The target is a DUF3037 domain-containing protein from Micrococcales. Its binding site centres on a helix and the loops on either side, with nearby strands and another short segment forming the edges.

Target sequence: MSVGYQYVVLRLVPSIEREEFLNVGVALYAQMADFLDARFHLDAARLAAFAPTLAAADVEQSLASLCADVRGEPCPGRPDLPKLGQRFGWISAPRSTIVQPGPMHGGVSNDPGATLERLVDRLVR

Starting binder, a nanobody: QLQLVESGGGLVQAGGSMRLSCAASRNGDDDVMGWHRQAPGKQRELVAKILLGVIEYADSVKGRFTISRDNTKNTVYLQMNSLKVEDTAVYYCAALDEDNNRHYWGQGTQVTVSS

Structure prediction before any mutation:
Amino acid sequence: MSVGYQYVVLRLVPSIEREEFLNVGVALYAQMADFLDARFHLDAARLAAFAPTLAAADVEQSLASLCADVRGEPCPGRPDLPKLGQRFGWISAPRSTIVQPGPMHGGVSNDPGATLERLVDRLVR
Amino acid sequence: QLQLVESGGGLVQAGGSMRLSCAASRNGDDDVMGWHRQAPGKQRELVAKILLGVIEYADSVKGRFTISRDNTKNTVYLQMNSLKVEDTAVYYCAALDEDNNRHYWGQGTQVTVSS
């Protein structure tokens, strides 16, 4: 009943040169369970303290774009990624937005969705 | 193991064009391939990446640079037009291998844009 999974923490990085980040979500992929999902938590007080000049709308737009990538939603002028592993690889590679993936980690789980929620609770909240 | 070899860098005048190539040692159709750059005193930054026709560009290069891929030659290209002095950097080819979750980097190629 257990399956292997991989995950990345999603980081808010307002300025790449400062090397500072705030954890804002987790994306988790379990190939054998055919599972890919991402969960986000953005604490307004922590955001205001961390990046007071950053508009919350810009952060929400970056998170929405990442959610669309997870779900394979079409973007004008480009094809979809049909396999979940391709989508996970795409979102876990460096991005051009203020939301960046952290290092890839792995584990085993009998319920990848519950594992994803636990990781968000432990690493993001 | 995946090896990446960049070529095509050099000196070019502002407003000019240059094409970089990255030869991969094996077929990487499912790998995220891309170009990054590092200017003196700055952190390495994404320039462009591609997977199966899905492309992302850094805002600073949109409309001027084009990434493309020739799967028959296992080669990724970066066409750089309307070059600016600010584009001066070492350009690195990169791959993220989905199967083993490893990042691979080339040795880098210097691009210098003179006024």

Numbering runs sequentially along each chain, not by an antibody scheme. At the start, the binder's CDR2 surrounds target W90, CDR1 and CDR3 meet the same helix, and framework residues reach target I16, E19 and P94 to S96. All structures and binding effects here are computed predictions, not laboratory measurements. Each step is compared with the current lead, the best design so far.

## Step 1: L51→H

Problem: Is the L51→H variant, changed in CDR2, a stronger binder than the starting design?

Solution: No, it is predicted to be weaker. Binder L51 lies against target L81, Q86 and W90, and with histidine no reliable complex emerges. A polar ring probably suits this largely greasy patch poorly. Leucine stays.

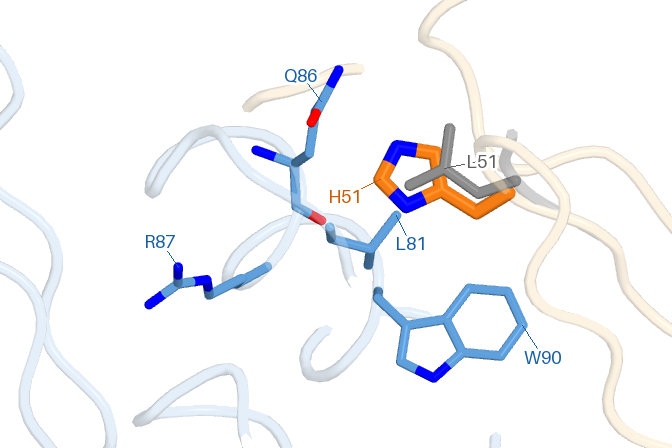
L51→H laid onto the earlier pose, with the old side chain gray, the new one orange and target L81, Q86, R87 and W90 blue. Only one of the repeated predictions is pictured each time, with dashes for its possible hydrogen bonds; a bond that most other predictions lack is treated as absent in the text.

## Step 2: K49→I

Problem: Only variants that improve binding are worth keeping. Does K49→I in CDR2 qualify?

Solution: It doesn't; predicted binding falls sharply. Binder K49 hydrogen-bonds to the backbone of target W90, A93 and P94. Isoleucine cannot make these bonds, and the variant has no dependable placement. The bonds seem to outweigh any repulsion between lysine and nearby target R95.

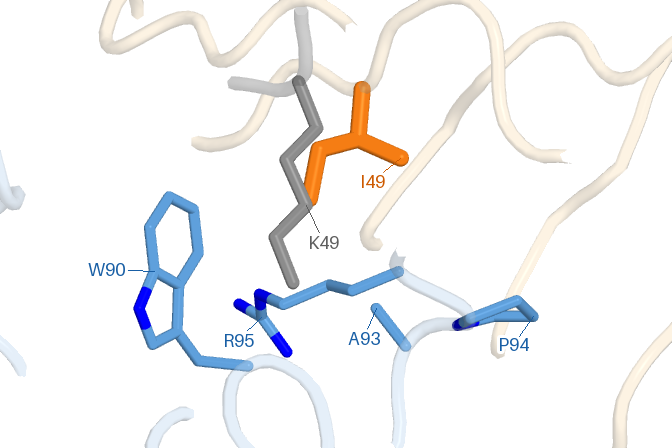
K49→I beside target W90, A93, P94 and R95.

## Step 3: G53→D

Problem: Does the CDR2 variant G53→D bind less well than the current lead?

Solution: No, it is predicted to bind better and becomes the current lead. Both residues only graze target P79, and binder L52 loses its contact with target Q86, so the contacts do not explain the gain.

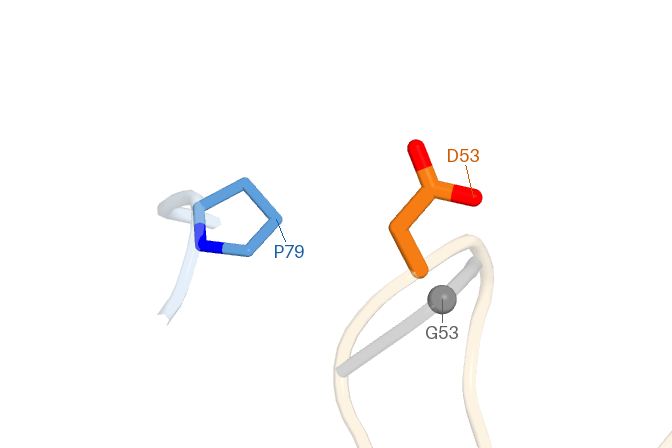
G53→D near target P79.

## Step 4: E56→H

Problem: Does E56→H in CDR2 make a stronger binder?

Solution: No, a far weaker one is predicted. Binder E56 rests against target W90, R95 and S96, hydrogen-bonding to both the backbone and side chain of S96. The histidine variant cannot be placed with confidence, perhaps because its ring cannot reproduce the carboxylate's bonds.

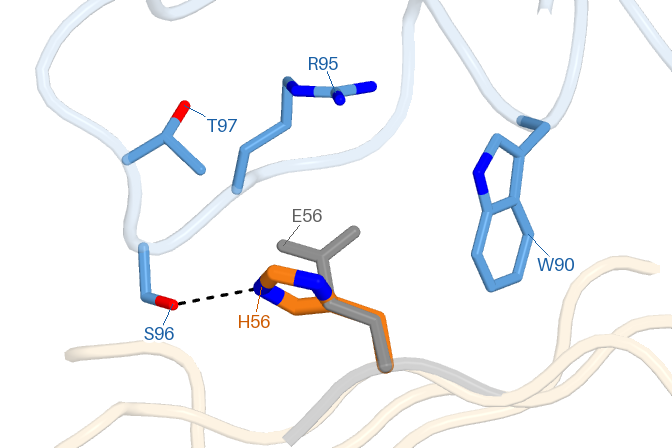
E56→H with target W90, R95, S96 and T97.

## Step 5: L52→I

Problem: Does L52→I in CDR2 qualify as an improvement?

Solution: It doesn't; computed binding drops steeply. Binder L52 touches target L81, while isoleucine leaves the whole binding arrangement uncertain. That modest contact does not explain so large a penalty for so similar a residue.

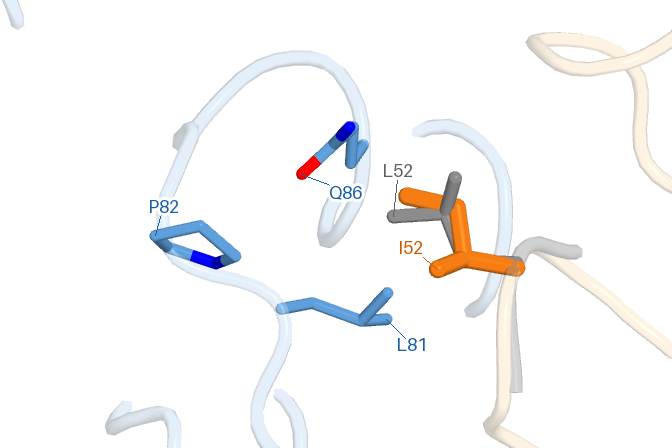
L52→I near target L81, P82 and Q86.

## Step 6: V32→Y

Problem: Does the CDR1 variant V32→Y bind less well than the current lead?

Solution: Yes, much less well in the prediction. Binder V32 nestles against G89, W90 and A93 on the target helix. Tyrosine yields no trustworthy complex, and its ring is probably too large for the space.

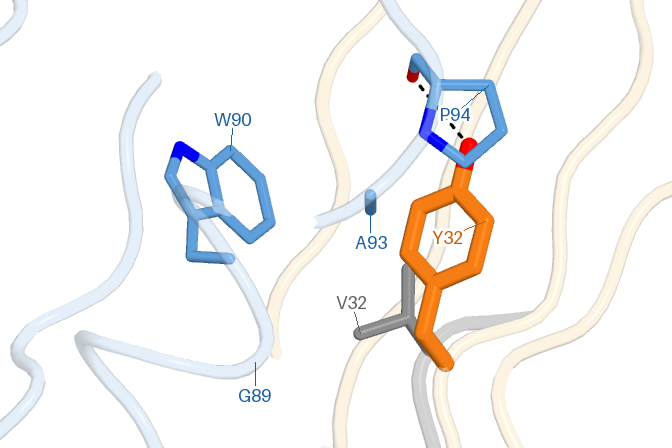
V32→Y with target G89, W90, A93 and P94.

## Step 7: V32→I, L52→G and N101→F

Problem: Is a variant with V32→I, L52→G and N101→F, one replacement per CDR, stronger than the current lead?

Solution: Yes, it is predicted to be stronger, and all three carry forward. Binder I32 keeps target G89 and W90 but loses A93, G52 gives up target L81, and binder E98 leaves target G85. At binder position 101, a hydrogen bond to target Q6 is traded for contacts with Y29, F88 and G89, while M104 stays in reach. An aromatic ring plausibly suits that hydrophobic patch, but no single replacement can take the credit.

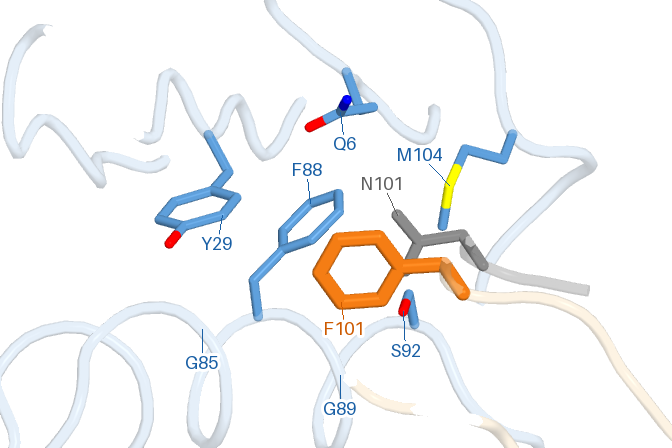
N101→F among target Q6, Y29, F88, G89 and M104.

## Step 8: I32→V, L96→A and F101→R

Problem: The budget covers only improvements. Does I32→V in CDR1, with L96→A and F101→R in CDR3, qualify?

Solution: It doesn't; predicted binding goes far down, and no convincing complex forms. In the current lead, binder I32 and L96 lean on the target helix around G89, and F101 covers the hydrophobic patch. Alanine may leave a gap and arginine may bury a charge, but the three effects cannot be separated here.

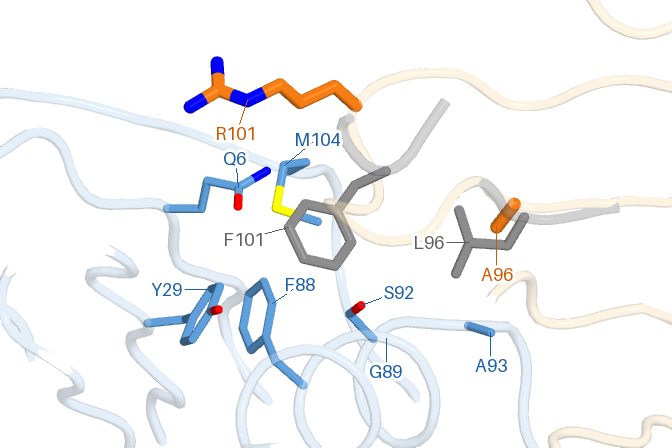
F101→R and L96→A with target Y29, F88, G89, A93 and M104.

## Step 9: I32→V

Problem: Does I32→V alone bind less well than the current lead?

Solution: No, it is modelled to bind better and is kept. Valine holds target G89 and W90 and regains A93. Binder K49 also gains a hydrogen bond to the backbone of target A93, while binder L96 and F101 reach target S92 and Q6, respectively. The smaller side chain may let the helix settle closer. This suggests that the other replacements drive the outcomes of steps 7 and 8.

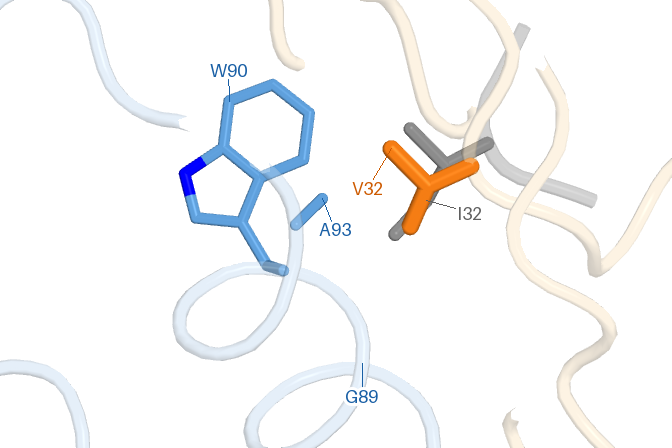
I32→V against target G89, W90 and A93.

## Step 10: E98→L

Problem: Is the CDR3 variant E98→L a stronger binder than the current lead?

Solution: Yes, it is predicted to be stronger and takes over. Binder E98 has no stable partner by now, whereas leucine lies against target Q86, although binder F101 loses target G89. A nonpolar side chain probably covers this end of the helix more easily than a charged one.

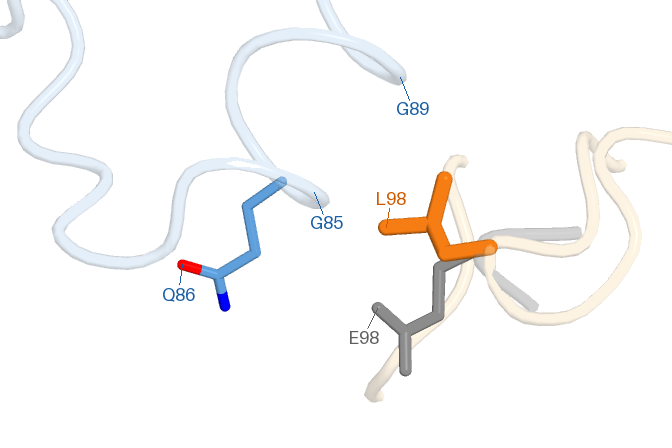
E98→L near target G85, Q86 and G89.

## Step 11: H103→M

Problem: Does H103→M in CDR3 earn a place by improving binding?

Solution: It doesn't; predicted binding is flat. Binder H103 skims target S92 and P94, and methionine makes fuller contact with P94. An added contact need not bring a gain, and histidine stays.

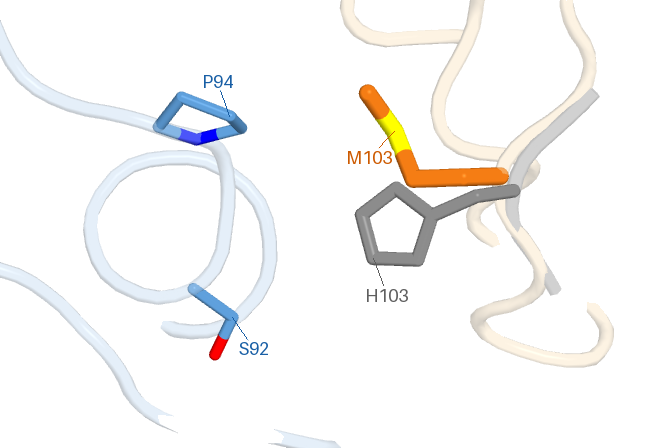
H103→M beside target S92 and P94.

## Step 12: D53→G

Problem: Does the CDR2 reversal D53→G bind less well than the current lead?

Solution: No, it is expected to bind about as well. Binder D53 has no lasting contact, and glycine only brushes target P79. Aspartate stays, though its earlier advantage may depend on residues that have since changed.

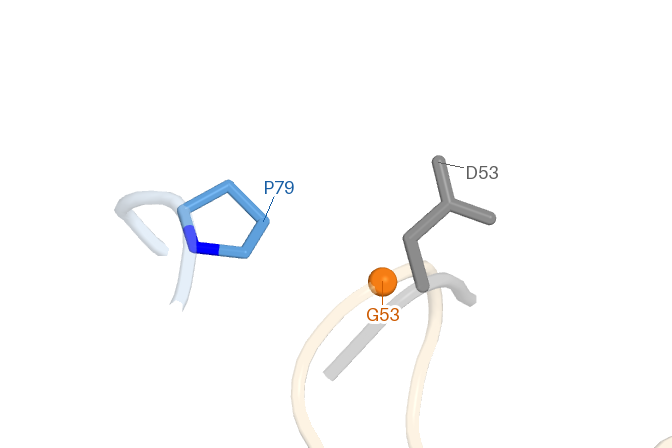
D53→G near target P79.

## Step 13: L51→Y, V54→I and Y57→T

Problem: Do L51→Y, V54→I and Y57→T, all in CDR2, make a stronger binder?

Solution: No, the prediction is far weaker, with no reliable docking position. Binder L51 and V54 both meet target L81 and W90, while binder Y57 just reaches target S96. Enlarging the first two may crowd the patch, though no replacement is tested alone.

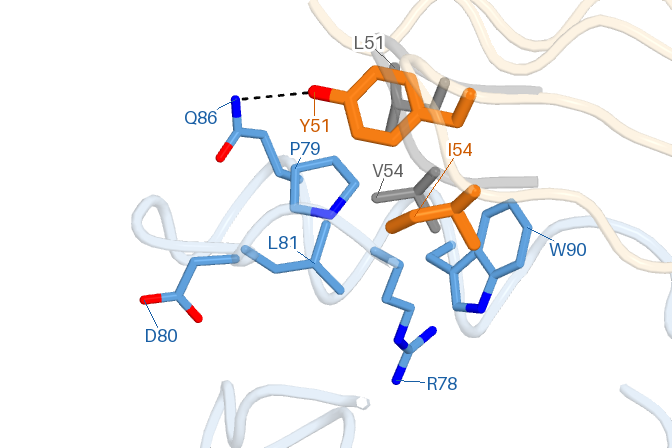
V54→I and L51→Y with target P79, L81, Q86 and W90.

## Step 14: G28→V

Problem: If only gains count, does G28→V in CDR1 qualify?

Solution: It doesn't; computed binding is essentially unchanged. Neither residue keeps in contact with the target, which probably explains the indifference. Glycine stays.

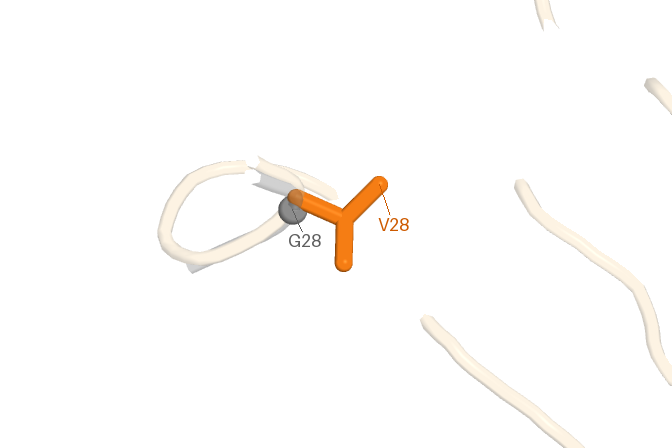
G28→V, with no target residue close enough to draw.

## Step 15: A58→T

Problem: Does the CDR2 variant A58→T bind less well than the current lead?

Solution: No, about as well in the model. Either side chain makes only glancing contact with target S96, so threonine's hydroxyl seems to add nothing at this edge. Alanine stays.

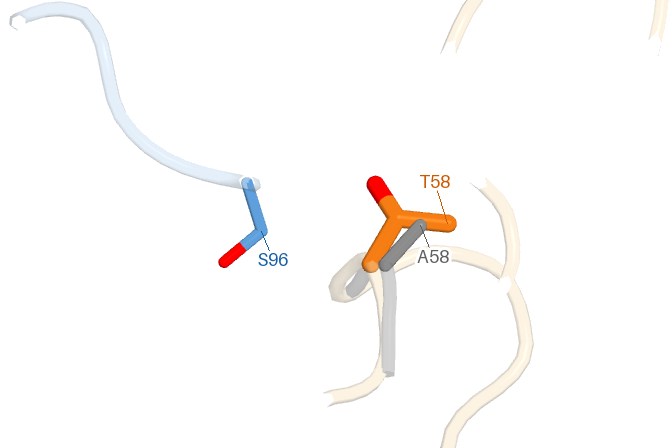
A58→T beside target S96.

## Step 16: V32→I, D53→G and V54→A

Problem: Is a variant combining V32→I in CDR1 with D53→G and V54→A in CDR2 stronger than the current lead?

Solution: No, it is predicted to be weaker. Binder I32 again loses target A93, position 53 stays out of contact, and A54 retains target P79, L81 and W90. Binder E56 and L96 also part from target W90 and S92, respectively. Steps 9 and 12 point to isoleucine more than glycine, while alanine's share is unknown.

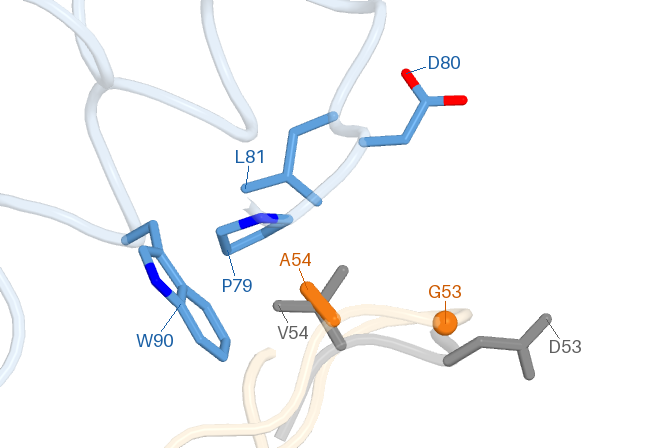
V54→A and D53→G with target P79, D80, L81 and W90.

## Step 17: G52→V

Problem: Does G52→V in CDR2 qualify as a gain in binding?

Solution: It doesn't; predicted binding holds level, so glycine stays. Binder G52 has no persistent contact, and valine merely grazes target Q86. Valine branches next to the backbone as isoleucine does, so branching alone is unlikely to explain step 5.

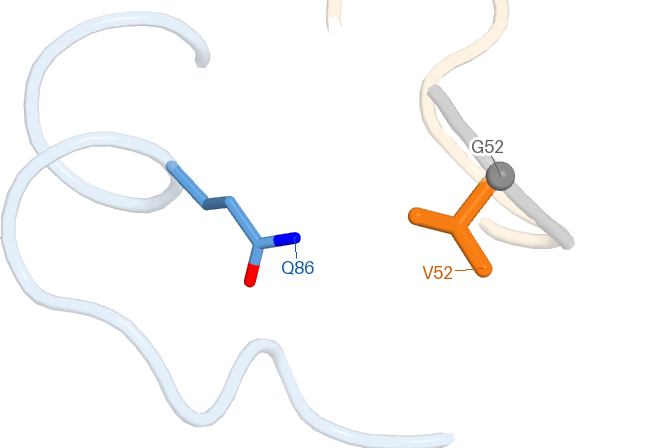
G52→V near target Q86.

## What the predictions favor

The best design overall comes from step 10. It carries L52→G, G53→D, E98→L and N101→F, has a confidently modelled interface, and is predicted to bind far better than the start.

Final sequence: QLQLVESGGGLVQAGGSMRLSCAASRNGDDDVMGWHRQAPGKQRELVAKILGDVIEYADSVKGRFTISRDNTKNTVYLQMNSLKVEDTAVYYCAALDLDNFRHYWGQGTQVTVSS

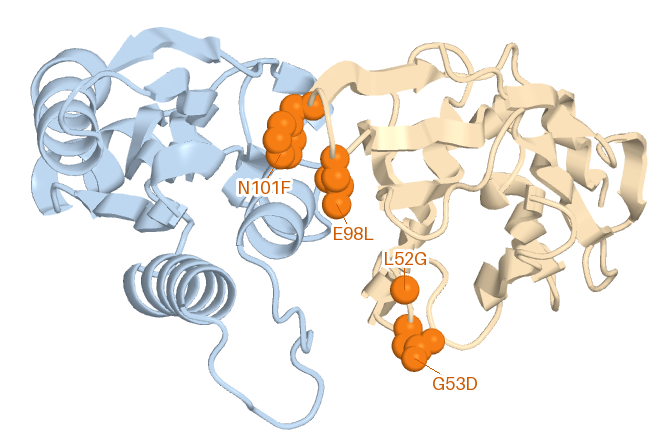
The final complex, with the target pale blue, the binder pale orange and side chains that differ from the start as orange spheres.

The predictions favor compact nonpolar side chains around target W90, supplied by binder V32, L51 and V54. Beside them, binder K49 hydrogen-bonds to the target backbone and E56 to target S96. In CDR3, the favored design is hydrophobic: L96 and L98 lie along the target helix, and F101 meets target Y29, F88 and M104, although only L98 is tested alone.

The predictions argue against enlarging binder V32, putting histidine at 51 or isoleucine at 52, and giving up the hydrogen bonds of K49 or E56. They also disfavor the combinations that add bulk at 51 and 54, or shrink 96 while charging 101. The replacements tried at peripheral binder positions 28, 58 and 103 make little predicted difference.